User: The target is a polyketide cyclase/dehydrase from Hyphomicrobiales.

Target sequence: MQIHASRMLVASPAKVFRLVSNAVDWPLILRSVQSAELVTKGAVGVGSRLRERRLLLGADAIIESEVIEFTRPHRLRLFVASSDRTFDRDFMIDALDTGGSRLTLVIRPGSRASTGRVLLDISLPILQVRLSDELELDIADFAAALRG

Starting minibinder: MEYIKVSKKGNELIVGRGTSEEISDDSPVVVIEIKKDEDGEPVTSQVERTYKMLIEGYLENGYEIVKEEENSTILRKV

Co-folded model of the target and the binder:
């Protein structure tokens, strides 16, 4: 089971990827993100790690993420760990014939085990409601930032 | 006034949002996708169960049902 949201955008895949992959700017773009910082040094790529404070499942949470896929301009995949849950967060970007993009945000059960944590159980009704609301906020905010 | 439309479509549950009961299927939506049979439960059975549970989740979060159809339910935040 997975959950996703999509938007069709005028912006090119390269522009969309540049925006969504620059995680340090997320607090300026995403209303649900209070802070974000890279823990690792150097250019963002596979193995980069970030720490983010944000609304997650209805609560203020600190999460740690690792980039597990980084394919310009089409795919960014993060392995995400909260205090008690893991999940994967995908940013998928498809080119449109118009020169624009379809941005898709996906949440999946985590691809890795983490000590003291369980896989996010997307089948739970309250989590589905919360994830749906929070995913809509994020994709709406990315779309708004790319309309201009 | 927030309206939610929960729809069944193939292997998917679709959650649409709007400011009225007229919520287009083409609008920005969130999709819950069920990819495969699990523990002998067919995808279609999982979709039906998830549909009922998702509506129940919205009811527990301050929504009320406004309209029910065979494959969709419209809810409004009270």
């Amino acid at each position: 089971m997975q959950i996703h949201a999509s938007r069709m955008l005028v912006a090119s895949p390269a522009k969309v990827f540049r925006l969504v992959s620059n995680a340090v700017d997320w607090p300026l773009i995403l209303r649900s993100v209070q802070s974000a910082e890279l823990v690792t040094k150097g250019a963002v790529g596979v193995g980069s790690r970030l720490r983010e404070r944000r609304l997650l499942l209805g609560a203020d949470a600190i999460i740690e993420s690792e980039v597990i896929e980084f394919t310009r301009p089409h795919r960014l995949r993060l392995f995400v760990a909260s205090s008690d849950r893991t999940f994967d967060r995908d940013f998928m970007i498809d080119a449109l014939d118009t020169g624009g993009s379809r941005l898709t945000l996906v949440i999946r059960p985590g691809s890795r085990a983490s000590t003291g944590r369980v896989l996010l159980d997307i089948s739970l009704p309250i989590l589905q409601v919360r994830l749906s609301d929070e995913l809509e906020l994020d994709i709406a905010d990315f779309a708004a930032a790319l309309r201009g | 006034m927030e309206y939610i439309k929960v729809s069944k479509k193939g292997n998917e549950l679709i959650v649409g949002r709007g400011t009225s009961e007229e919520i287009s299927d083409d609008s920005p939506v969130v999709v819950i996708e069920i990819k495969k049979d699990e523990d002998g439960e067919p995808v279609t059975s999982q979709v039906e169960r998830t549909y009922k549970m998702l509506i129940e989740g919205y009811l527990e979060n301050g929504y009320e049902i406004v309209k029910e159809e065979e494959n969709s339910t419209i809810l409004r935040k009270v």

All structures and binding outcomes here are computer predictions, not measurements.

How does the first trial go, with the binder swaps V30A, K35I and Y58R?

Model: It scores below the starting design, which remains the parent. There, V30 rests against target I3 and S132, K35 hydrogen-bonds to target Q2, and Y58 covers target V129. The variant has no reliable placement, so a loss of nonpolar packing is only an inference.

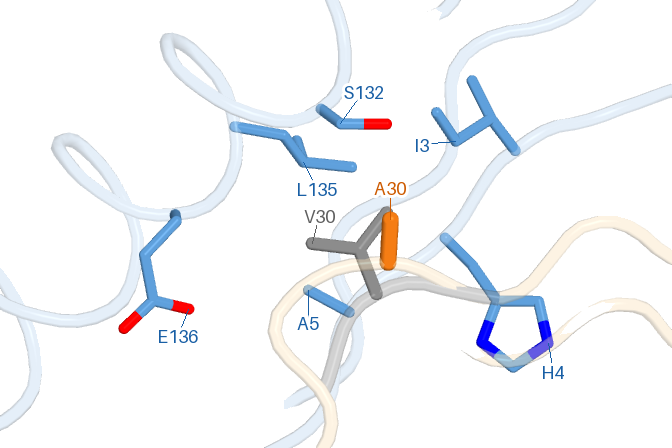
V30A overlaid on the parent's pose near target I3 and S132, with the old side chain gray, the new one orange and target residues blue. Each close-up shows one of several predicted models, with close polar atoms joined by dashes; only those that persist from model to model count as bonds in the text.

User: What about V15L, R17F and E33F?

Model: These score below the parent. Phenylalanine cannot reproduce R17's salt bridge to target D133 or E33's side-chain hydrogen bond to target Q2, while V15 only grazes target S132. The new contacts are uncertain.

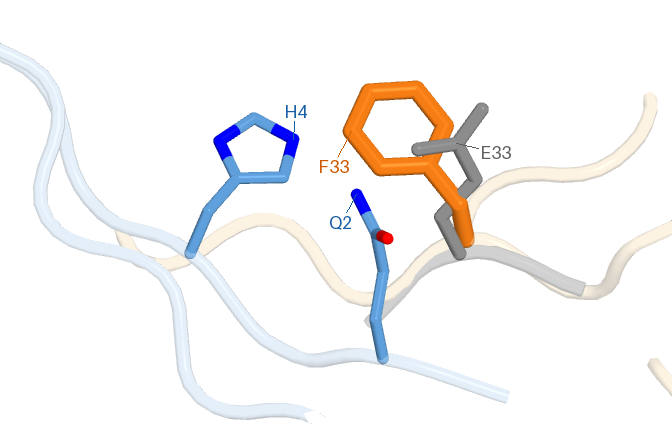
E33F overlaid on the parent's pose, beside target Q2 and H4.

User: And E33N with T50I?

Model: The pair scores below the parent. E33 pairs its backbone with target Q2, and T50, on the binder's helix, brushes target M1 and Q128. With no dependable model of the variant complex, the cause stays open.

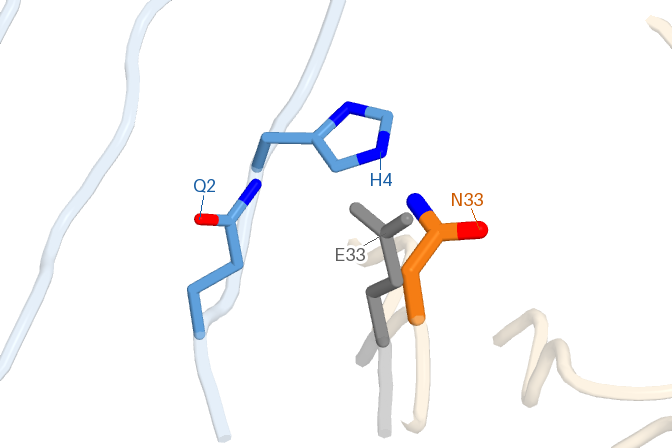
E33N superimposed on the parent, with target Q2 and H4.

User: What happens with T50Y and L54Y in that helix?

Model: The variant scores below the parent. L54 lies against target Q128, with T50 nearby. Two bulky rings might crowd this spot, though their positions cannot be predicted with confidence.

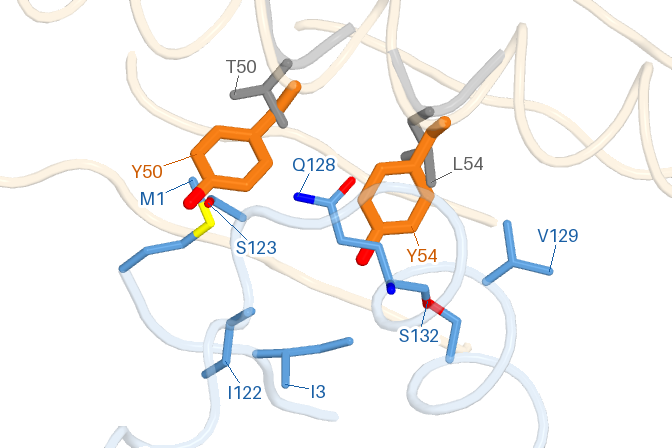
T50Y and L54Y overlaid on the parent's pose near target M1, Q128 and V129.

User: How about S20D, V30E and M53D?

Model: Together they score below the parent. S20 has no lasting target contact, but V30 meets target I3 and M53 meets target P125. Burying acids against these nonpolar residues is probably costly, although the variant's placement is unresolved.

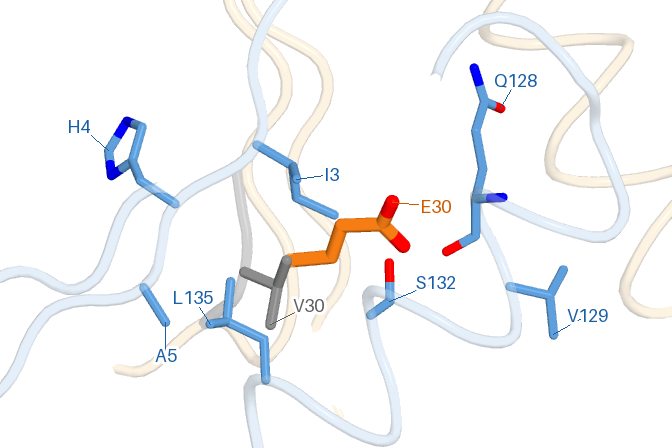
V30E superimposed on the parent, near target I3, A5 and S132.

User: And V30E with L54M?

Model: This also scores below the parent, and no clear arrangement emerges. The recurrence of V30E suggests that charge suits this strand position poorly, but L54M also alters a residue touching target Q128.

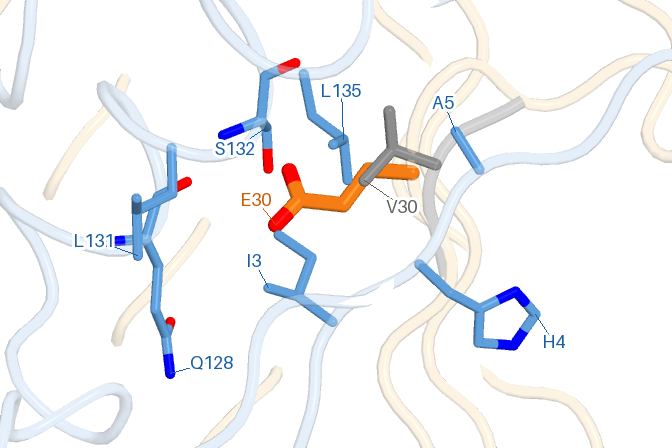
V30E overlaid on the parent's pose among target I3, Q128 and S132.

User: What do K35P and R49A do?

Model: They score above the parent, and both carry forward. In the binder's loop, K35 hydrogen-bonds to target Q2 but sits near the like-charged target R108; P35 instead rests against target M1. Relief of repulsion may help. Position 49 has no steady contact before or after, though its effect is not isolated. Elsewhere, binder E33 gains packing with target Q2, while binder R17, I34 and L54 lose some.

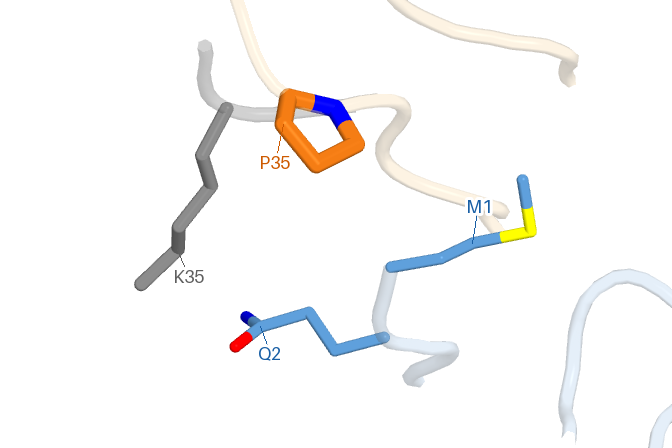
K35P beside target M1 and Q2.

User: What about E33K and I34L?

Model: They score far below the new parent. E33 pairs with target Q2, and I34 skims target M1. The swaps reverse a charge and reshape its neighbor, but there is no trustworthy complex to show the consequences.

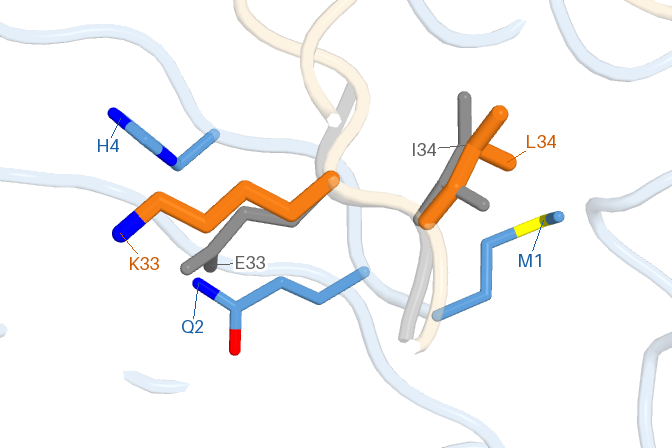
E33K and I34L with target M1, Q2 and H4.

User: And V29Y with I34L?

Model: That combination scores far below the parent. V29 only lightly touches target H4, A5 and S6, as I34 does target M1. The variant cannot be placed reliably, and these faint contacts do not explain the drop.

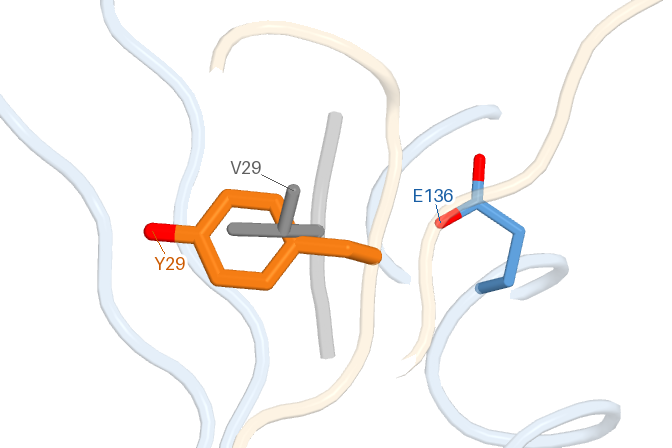
V29Y overlaid on the parent's pose, with target E136.

User: How do P28S, Q46A and Y58L fare?

Model: They score far below the parent. P28 leans on target R7, Y58 covers target V129, and Q46 grazes target M1. A looser loop or a smaller side chain at 58 could be responsible, but the new geometry is uncertain.

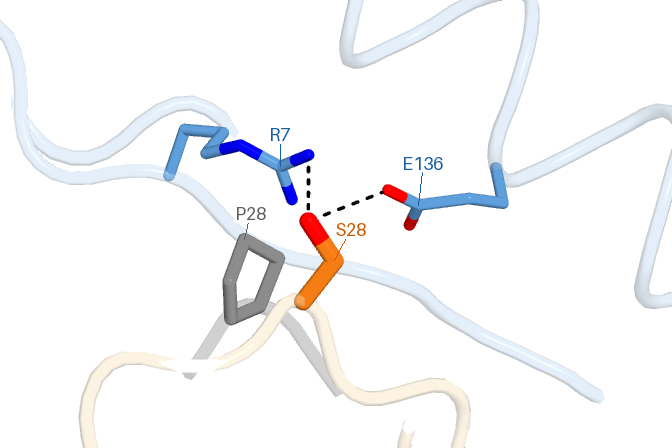
P28S near target R7 and E136.

User: What about V29Y with N61K?

Model: This scores far above the parent and replaces it. Y29 lies against target S6 and forms a backbone hydrogen bond with it, extending the strand pairing. On the helix, K61 trades N61's contact with target V129 for a salt bridge to target D133, which binder R17 gives up.

The fit shifts too: binder D26, V30 and I32 gain contact with target M8, A5 and S132, respectively, while V30 leaves target I3 and I32 leaves target M1. Since V29Y also appears in a losing variant, tyrosine alone cannot take the credit.

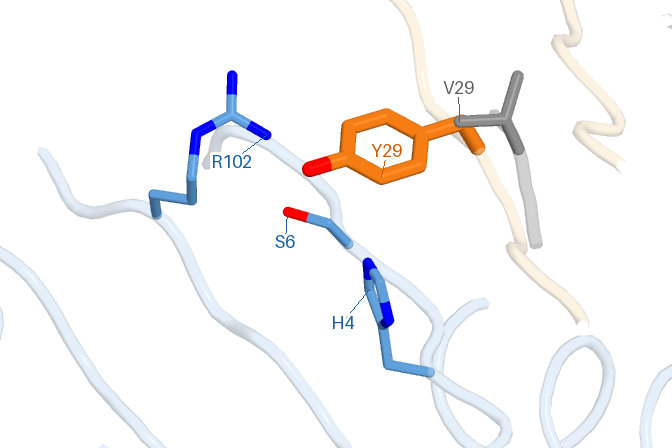
V29Y beside target H4, S6 and R102.

User: And S27A, E33K and V78K?

Model: The result scores far below the parent. Of the original residues, only E33 steadily touches the target, at Q2. That casts suspicion on E33K, but the variant has no settled placement and the loop swaps could matter too.

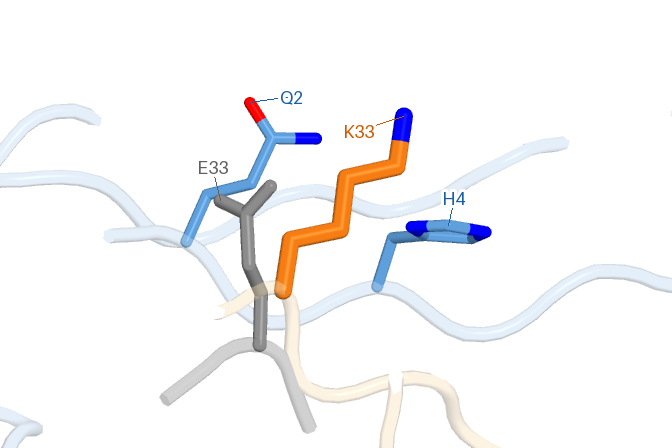
E33K next to target Q2 and H4.

User: How do E33K and I34L fare on this parent?

Model: Again they score far below it. In the parent, E33 still pairs with target Q2, while I34 now brushes target Q128. The replacements' contacts cannot be assigned.

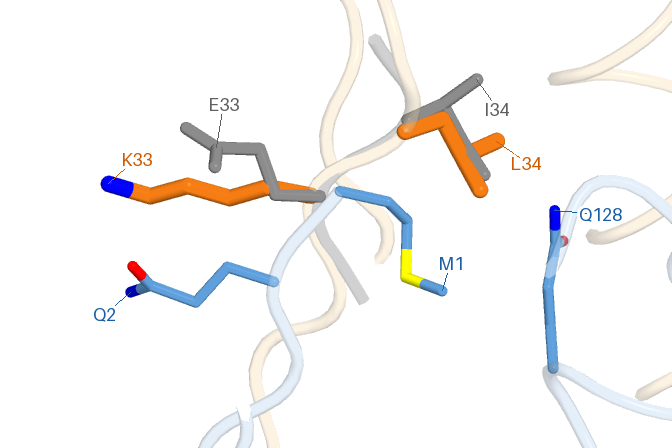
E33K and I34L superimposed on the parent, near target M1, Q2 and Q128.

User: What about V31E and M53Y?

Model: This trial scores far below the parent. V31 pairs with target H4, and M53 nestles among target P125, I126 and V129. Glutamate favors strands less than valine, and a rigid ring may fit worse than flexible methionine, though no reliable structure confirms either idea.

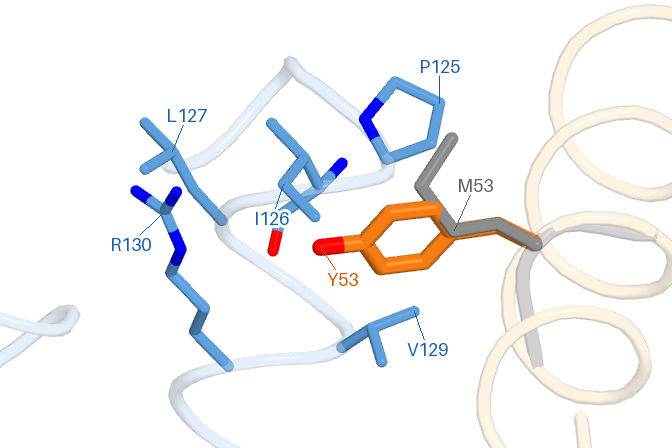
M53Y overlaid on the parent's pose near target P125, I126 and V129.

User: And R17N with I32Q?

Model: They score far below the parent. R17 now forms a salt bridge with target E136, and I32 fits against target I3, Q128 and S132. The new contacts are unclear, but losing the charge and making a packed position polar could each hurt.

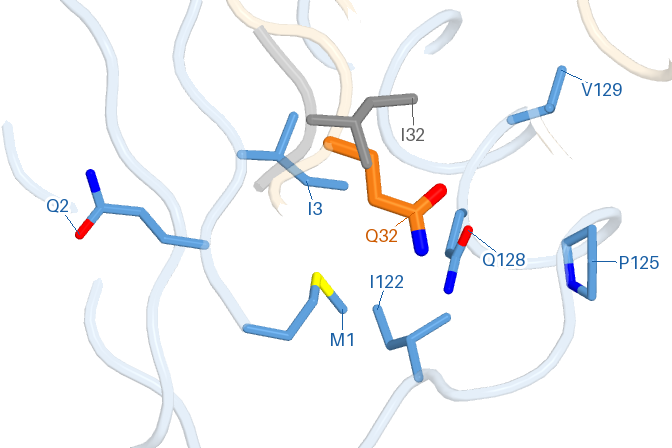
I32Q superimposed on the parent, near target I3 and Q128.

User: What happens with Y29V and P35K?

Model: Restoring these starting residues scores far below the parent. It removes Y29 from target S6 and P35 from target M1, leaving no convincing arrangement. K61 is still present, so at least one of the two replaced residues appears to matter alongside it.

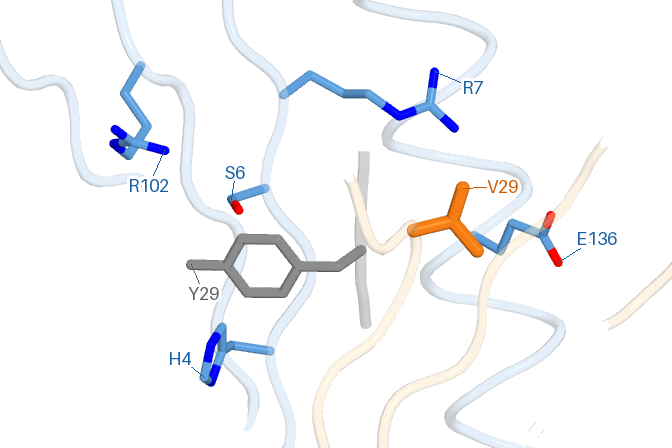
Y29V with target H4, S6 and R7.

User: How about E33K, I34L and G57N?

Model: This scores above the parent, and all three swaps are kept. G57 has no steady target contact, whereas N57 reaches from the helix to touch target V129 and hydrogen-bond to target D133. K33 preserves the backbone pairing with target Q2, and L34 only skims target M1 and Q128. E33K and I34L alone score far below the same parent, so G57N makes the difference, plausibly by anchoring the helix.

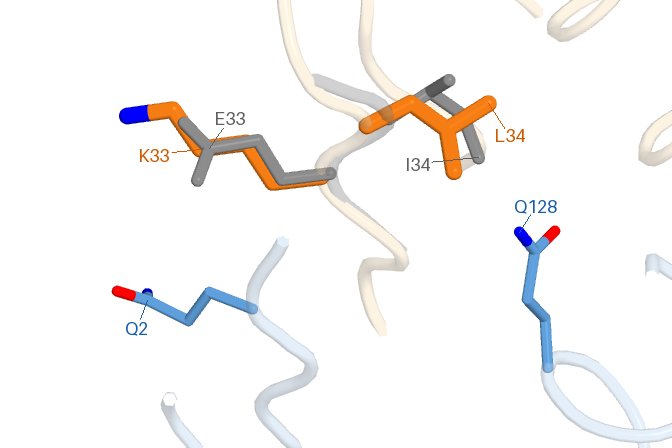
E33K and I34L beside target Q2 and Q128.

User: Which design is best overall?

Model: The one from that trial, which scores far above the start and has a confidently predicted interface. It carries V29Y, E33K, I34L, K35P, R49A, G57N and N61K.

Final sequence: MEYIKVSKKGNELIVGRGTSEEISDDSPYVVIKLPKDEDGEPVTSQVEATYKMLIENYLEKGYEIVKEEENSTILRKV

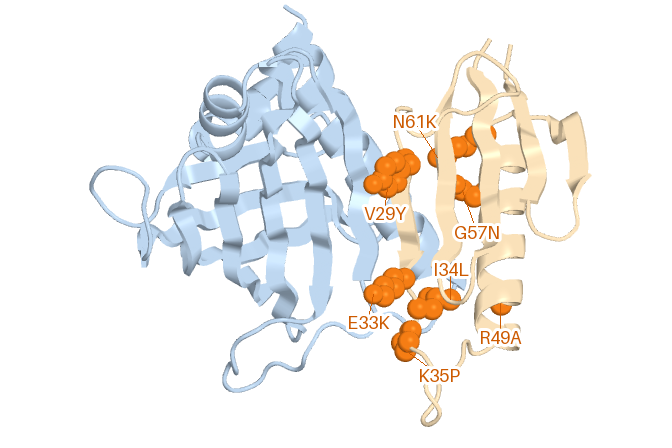
The final complex, with the target pale blue, the binder pale orange and side chains that differ from the start as orange spheres.

User: What does this target want from a binder?

Model: The predictions favor a strand that pairs with the target's own, with binder positions 29, 31 and 33 bonding through their backbones to target S6, H4 and Q2. Between them, nonpolar V30 and I32 pack against target A5 and I3 and the adjacent target helix. At either end, binder prolines 28 and 35 meet target R7 and M1.

Along the target helix, they favor hydrophobic binder M53 and L54 over the patch formed by P125, I126 and V129. Polar partners complete the fit: binder T50 for target Q128, N57 and positive K61 for target D133, and positive R17 for target E136.

They disfavor variants with acids at binder positions 30, 31 or 53, a polar residue at 32, or tyrosines at 50, 53 or 54, although none of these swaps is tested alone. Context matters as well: binder Y29, K33 and L34 each appear in both winning and losing designs, so they are best judged with their accompanying swaps.